Mutating a nanobody against a HEAT repeat protein

The target is a HEAT repeat domain-containing protein from a Gammaproteobacteria bacterium, possibly a single domain of it. The site is a largely helical surface mixing hydrophobic, polar and charged side chains. All structures and binding outcomes here are computed, not measured.

Target sequence: MNREEMFMQLMAVARETPETRRQLVTILSQEAFHRQSLLGTLLEDLRMRGAPVEFIECIGFLRDDDTAARALELLRG

Starting nanobody (VHH), 124 residues: QVQLQESGGGLVQAGGSLKLSCTASGLTLSNYDVGWFRQIARKKREFVASIEGRSGITNYLDSVKGRFIISRDDAKNTLYLQMNSLKPEDTAVYYCAALKYYGVDNPNNIEEYWGQGTQVTVSS

Numbering runs sequentially along each chain, without an antibody numbering scheme. In the starting model, the nanobody's framework residues Phe37 and Phe47 rest on target Phe33. Of its three binding loops, CDR1 touches target Ser37, CDR2 reaches target Gln36, Glu44 and Arg63, and CDR3 spreads from target Gln23 to Leu42. Each mutant is built from, and compared with, the best nanobody so far, called the working design.

If p.Leu99Arg with p.Tyr101Ser is tested, it should come out behind the working design. In CDR3, Leu99 lies against target Phe33, His34 and Ser37, and Tyr101 covers target His34, Ser37 and Leu38. The mutant cannot be placed reliably on the target. Arginine brings charge to a partly hydrophobic patch and serine removes a broad ring, so either could be responsible.

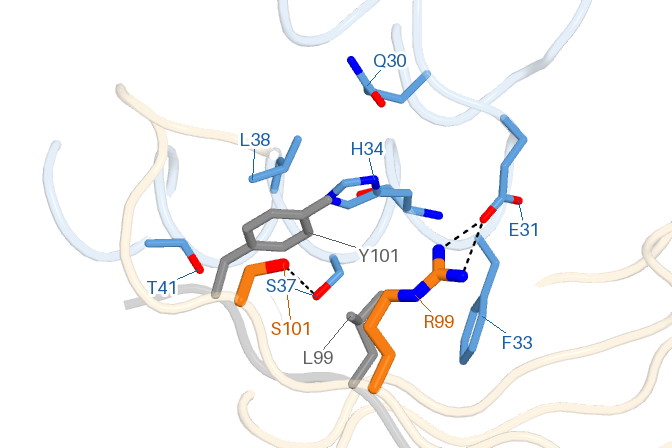
Mutations p.Leu99Arg and p.Tyr101Ser near target Phe33, His34, Ser37 and Leu38, with old side chains gray, new ones orange and target residues blue. Throughout, dashed lines are the polar contacts of just the one model drawn; the text follows the consensus of the predictions, so the two can differ.

The next change is p.Arg54Trp with p.Tyr101Glu, and the predicted hold on the target is much looser. Arg54 in CDR2 normally lies against target Glu44. No dependable model of the complex emerges. Tryptophan gives up a positive charge beside that acid, while glutamate puts a negative charge where a ring covered target Leu38; both are plausible costs.

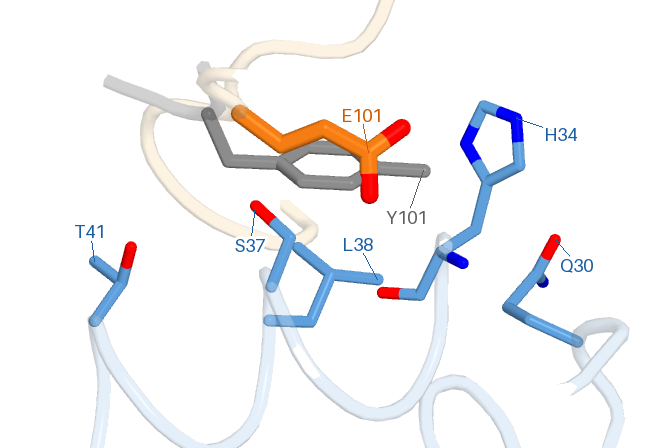
Mutation p.Tyr101Glu beside target His34, Ser37, Leu38 and Thr41.

For p.Ile57Leu, p.Ala97Gly and p.Val104Asp, the computed consequence for complex formation is a large loss. Ile57 in CDR2 leans on target Arg63, and Ala97 in CDR3 grazes target Phe33. Val104, also in CDR3, nestles among target Gln23, Ile27, Leu38, Thr41 and Leu42. The mutant's position is uncertain, but aspartate is a likely culprit, since burying a charge among leucines and isoleucines is costly.

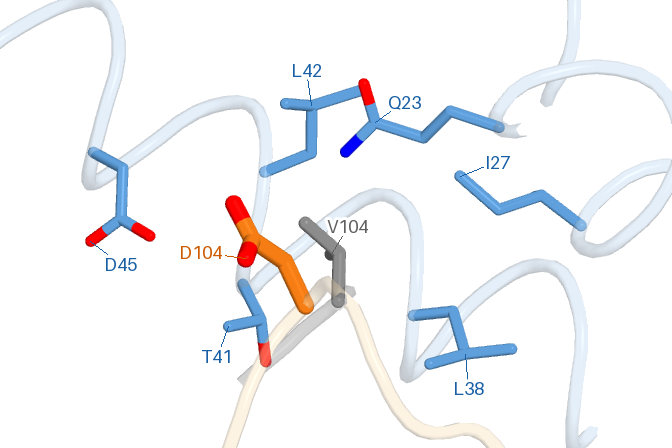
Mutation p.Val104Asp among target Gln23, Ile27, Leu38, Thr41 and Leu42.

A mutant carrying p.Arg54Ala, p.Ile57Pro and p.Leu99Tyr should finish far behind the working design. The original residues touch target Glu44, Arg63 and Phe33 respectively, and their replacements yield no trustworthy complex. Alanine shortens the reach, proline may distort CDR2, and tyrosine may crowd the space leucine fills.

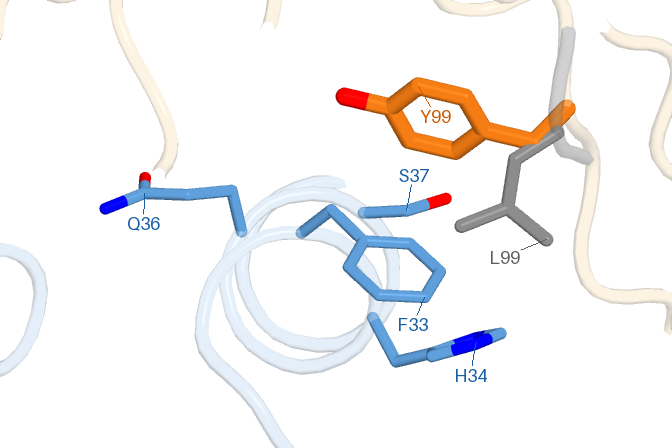
Mutation p.Leu99Tyr near target Phe33, His34, Gln36 and Ser37.

With p.Arg54Asn and p.Lys100Leu, the modelled hold is looser. Asn54 drops arginine's contact with target Glu44, while CDR3 position 100 has no lasting contact before or after. Nanobody Asp105 also loses its hydrogen bond to target Gln23. A short, neutral side chain may serve poorly opposite the glutamate, though an indirect effect on CDR3 is also possible.

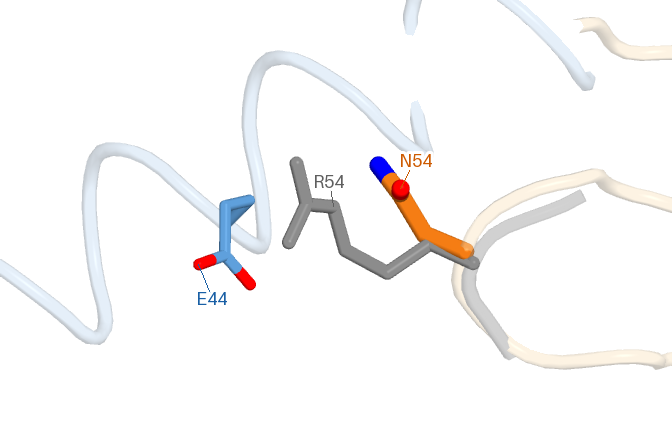
Mutation p.Arg54Asn opposite target Glu44.

The pair p.Ile57Asp and p.Lys100Glu brings a predicted loss in complex formation. Aspartate might seem a natural partner for target Arg63, but it sacrifices isoleucine's nonpolar surface. Glutamate reverses the charge at a position with no stable target contact. Without a reliable arrangement of the chains, the cause stays open.

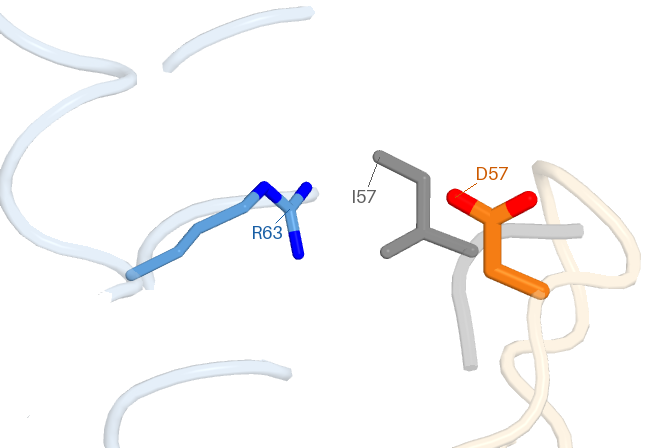
Mutation p.Ile57Asp beside target Arg63.

If p.Glu52Asp and p.Gly103Leu are tested together, they should trail the working design. In CDR2, the shorter Asp52 keeps the salt bridge to target Arg63 but loses glutamate's packing against it. In CDR3, Gly103 brushes target Leu38 and Thr41, and leucine brushes only the threonine. Nanobody Arg54 gains a hydrogen bond to target Thr41, but nanobody Asn59, Val104 and Pro107 lose packing on target Gln36, Leu38 and Thr26 respectively. The added bulk may unsettle the loop without buying useful contact.

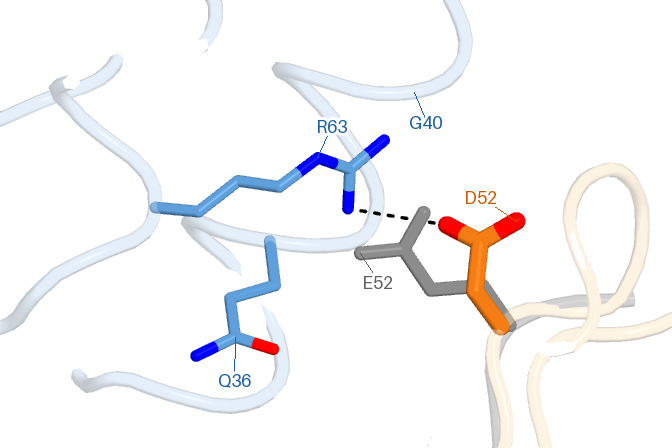
Mutation p.Glu52Asp near target Gln36, Gly40 and Arg63.

Next come p.Gly35Lys and p.Val104Leu, with a much looser predicted hold. Gly35 in CDR1 only skims target Phe33, and a long, charged lysine may not fit there. Leucine keeps position 104 hydrophobic but could overfill valine's niche by target Leu38 and Leu42. No credible complex is available to distinguish these explanations.

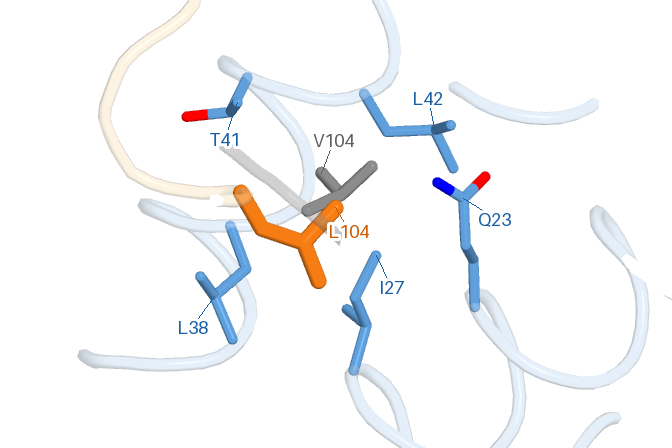
Mutation p.Val104Leu among target Gln23, Ile27, Leu38, Thr41 and Leu42.

For p.Gly35Thr with p.Ser50Thr, the expected consequence is a loss of binding. Ser50 in CDR2 touches target Phe33 and hydrogen-bonds to target Gln36. Threonine keeps the hydroxyl, yet the mutant finds no well-defined placement. Both mutations add branched bulk beside the target's phenylalanine, suggesting that room there is limited.

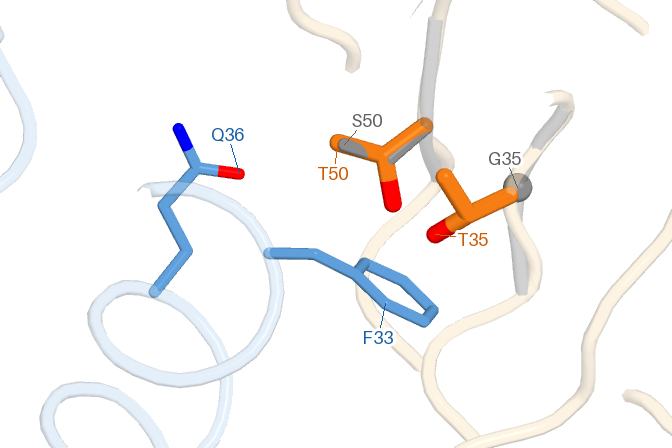
Mutations p.Gly35Thr and p.Ser50Thr near target Phe33 and Gln36, with the mutant laid onto the earlier design's pose.

Combining p.Leu99Gly with p.Ile110Leu should leave the mutant well behind the working design. Glycine removes the side chain that covers target Phe33, His34 and Ser37, whereas Ile110 in CDR3 only grazes target His34. The complex is not modelled with confidence, but an empty space and a floppier loop at 99 seem the likelier cause.

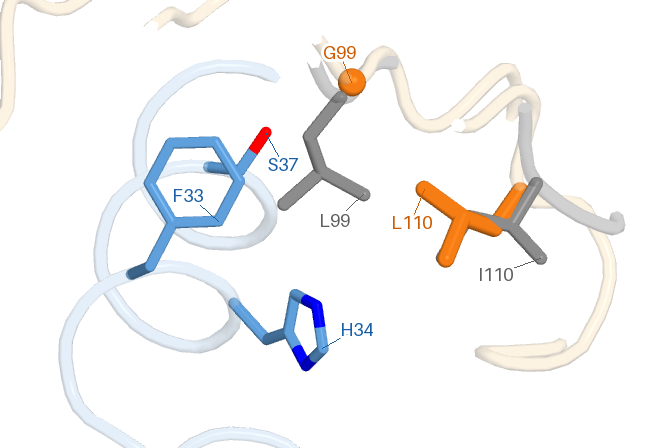
Mutations p.Leu99Gly and p.Ile110Leu near target Phe33, His34 and Ser37.

With p.Gly103Ser and p.Ile110Leu, the predicted hold is tighter. Like glycine, Ser103 only brushes target Leu38 and Thr41, and Leu110 has no persistent contact. Nanobody Asp105 no longer sits near target Glu19, which may ease repulsion between like charges. However, nanobody Val104 and Pro107 lose packing on target Leu38 and Thr26, so the contacts do not fully explain the gain. Both mutations enter the working design.

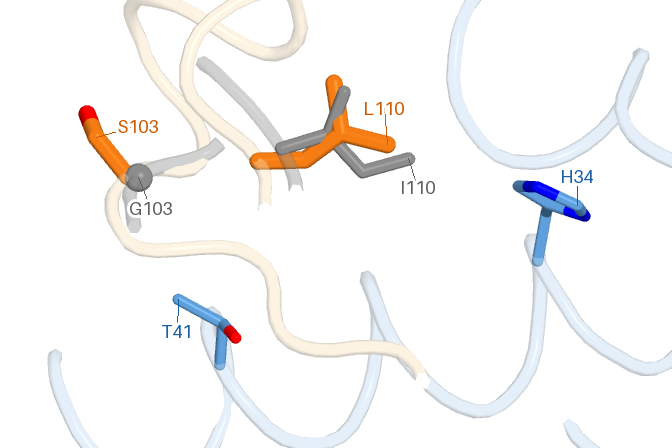
Mutations p.Gly103Ser and p.Ile110Leu near target His34 and Thr41.

The computed consequence of p.Asp33Leu with p.Glu52Val is a loss in complex formation. In CDR1, Leu33 touches target Phe33, Gln36 and Ser37 but cannot make aspartate's hydrogen bond to the serine. Val52 gives up the salt bridge and scarcely reaches target Arg63. The backbone of nanobody Tyr101 gains a hydrogen bond to target Ser37, while nanobody Ile57 and Asn59 lose packing on target Arg63 and Gln36. Hydrophobic contact apparently does not make up for the lost polar pairings.

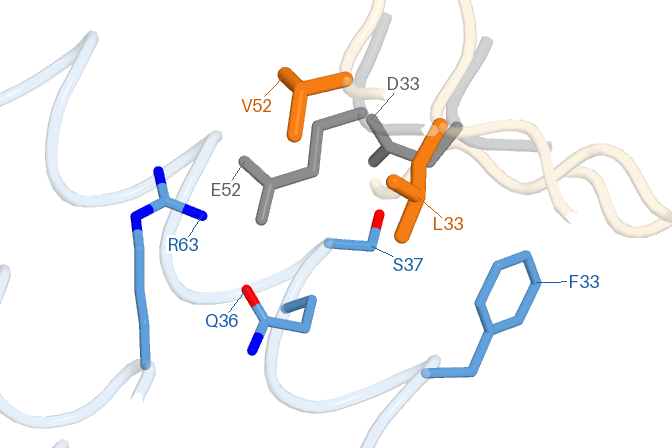
Mutations p.Asp33Leu and p.Glu52Val near target Phe33, Gln36, Ser37 and Arg63.

If p.Tyr32Phe, p.Tyr101Phe and p.Asn106Ser are tested, they should fall behind the working design. Positions 32 in CDR1 and 106 in CDR3 stay out of regular contact. Phe101 still covers target His34, Ser37 and Leu38, but the backbone hydrogen bond that Tyr101 now makes to target Thr41 disappears. That bond does not involve tyrosine's hydroxyl, so a small shift of the loop may be responsible.

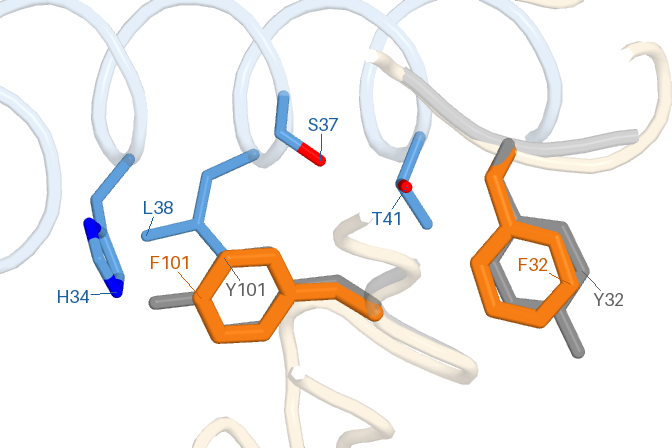
Mutation p.Tyr101Phe beside target His34, Ser37, Leu38 and Thr41.

The changes p.Leu99Met, p.Tyr101Arg and p.Tyr102Asp give a much looser predicted hold. Tyr102 in CDR3 merely brushes target Thr41, but the other two positions cover the patch from target Phe33 to Leu38. No convincing complex results. Trading leucine for flexible methionine and both rings for charges probably spoils the fit.

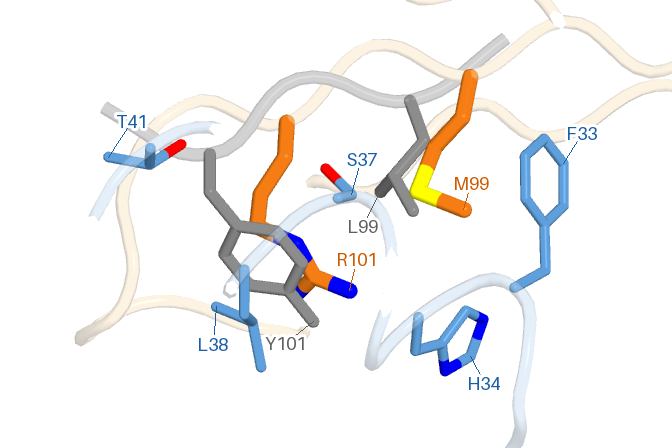
Mutations p.Leu99Met and p.Tyr101Arg near target Phe33, His34, Ser37 and Leu38.

For p.Glu52Leu, p.Ser55Arg and p.Ser103Leu, the calculation points to a large loss in binding. Leu52 touches target Gln36 and abandons the salt bridge to target Arg63. In CDR2, Ser55 only skims that arginine, whereas Arg55 presses against target Arg47, bringing positive charges together. Leu103 just grazes target Leu38, and nanobody Phe47 loses its packing on target Phe33. Replacing attraction with repulsion probably contributes.

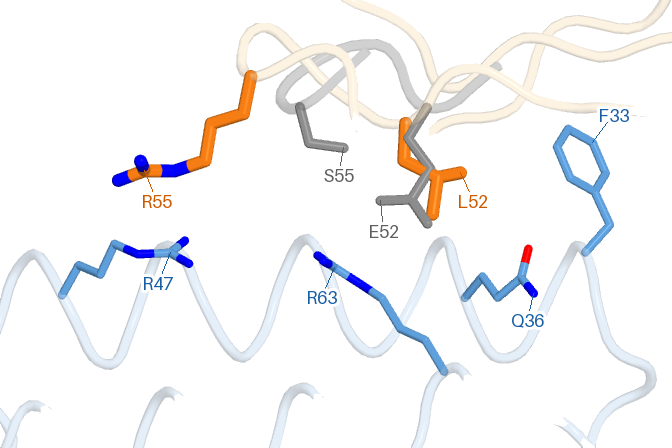
Mutations p.Glu52Leu and p.Ser55Arg near target Gln36, Arg47 and Arg63.

A mutant with p.Glu52Asp and p.Val104Ile should place behind the working design. Asp52 again keeps the salt bridge to target Arg63 without the packing. Val104 currently touches target Gln23, Thr41 and Leu42; isoleucine keeps the leucine contact but swaps the others for target Ile27 and Leu38. More hydrophobic partners are no guarantee of a better fit, although either mutation could carry the cost.

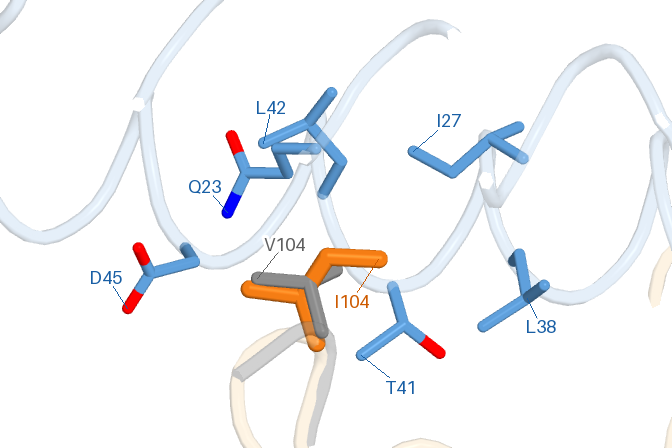
Mutation p.Val104Ile among target Gln23, Ile27, Leu38, Thr41 and Leu42.

With p.Val104Pro and p.Leu110Tyr, the modelled hold is tighter. Pro104 retains packing on target Thr41 and Leu42, adds target Asp45, and hydrogen-bonds through its backbone to target Gln23. Tyr110 reaches target His34, which leucine did not. Nanobody Tyr101 exchanges its backbone bond to target Thr41 for a hydrogen bond to that histidine, and nanobody Pro107 returns to target Thr26. Proline may steady the loop while the new ring extends the interface. The working design takes both mutations.

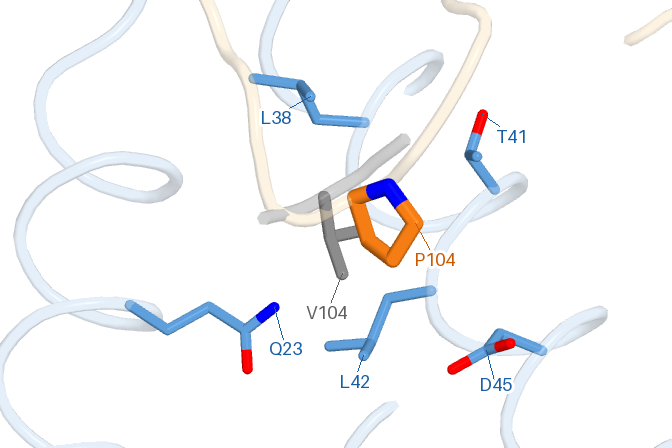
Mutation p.Val104Pro near target Gln23, Thr41, Leu42 and Asp45.

Together, p.Glu52Asp, p.Arg54Lys and p.Ile57Tyr bring a predicted gain in complex formation. Asp52 preserves the salt bridge to target Arg63, and Lys54 keeps a positive side chain against target Glu44. Where isoleucine only leaned on target Arg63, Tyr57 also hydrogen-bonds to its backbone and packs against target Gln36. Nanobody Ser55 gains a hydrogen bond to that arginine, while nanobody Ser50 loses its bond to the glutamine. Tyrosine is a plausible contributor, but nothing isolates it, and Asp52, present in earlier weaker mutants, may depend on its neighbors. All three mutations are kept.

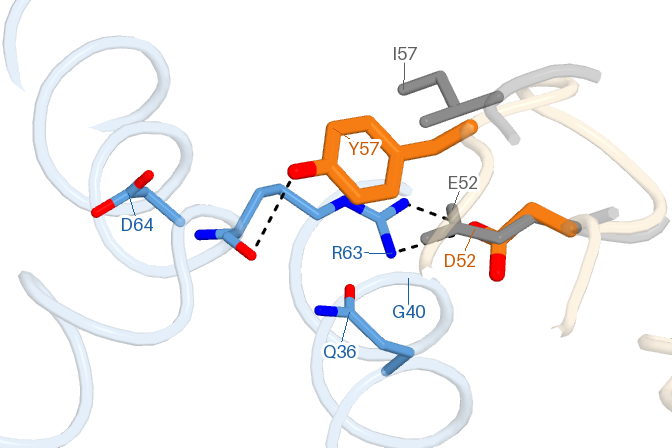
Mutations p.Glu52Asp and p.Ile57Tyr near target Gln36, Arg63 and Asp64.

This mutant is the best design overall, with a confidently modelled interface and predicted binding far better than at the start. Relative to the starting nanobody, it carries p.Glu52Asp, p.Arg54Lys, p.Ile57Tyr, p.Gly103Ser, p.Val104Pro and p.Ile110Tyr.

Final sequence: QVQLQESGGGLVQAGGSLKLSCTASGLTLSNYDVGWFRQIARKKREFVASIDGKSGYTNYLDSVKGRFIISRDDAKNTLYLQMNSLKPEDTAVYYCAALKYYSPDNPNNYEEYWGQGTQVTVSS

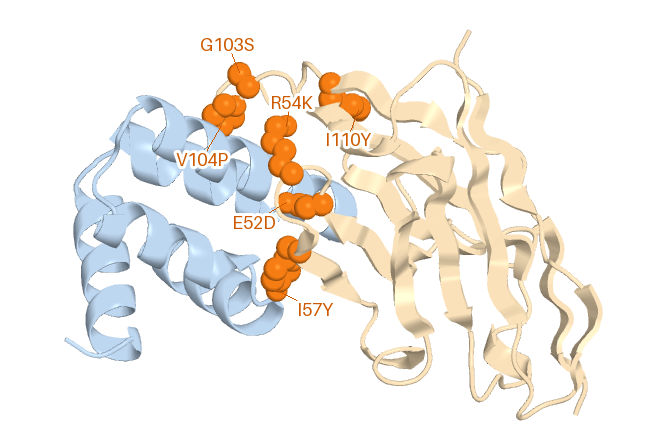
The final complex, with the target pale blue, the nanobody pale orange and side chains that differ from the start as orange spheres.

The predictions favor a close fit around target Phe33, built from nanobody Phe37, Phe47, Ala97 and Leu99, with small residues at 35 and 50. They favor nanobody Tyr101 across target His34, Ser37, Leu38 and Thr41, with nanobody Tyr110 and Glu112 also meeting the histidine. Nearby, the binder does best with a small residue at 103 and a compact proline at 104 against target Thr41 and Leu42.

At the polar edges, the favored binder has an acid at 52 and tyrosine at 57 for target Arg63, a long positive side chain at 54 for target Glu44, and aspartates at 33 and 105 to hydrogen-bond with target Ser37 and Gln23. Because every mutant combines mutations, these preferences are inferences. The predictions argue against replacing Leu99 or Tyr101, putting charge or extra bulk at 104, crowding target Phe33, removing the acid at 52, or placing a positive charge beside target Arg47.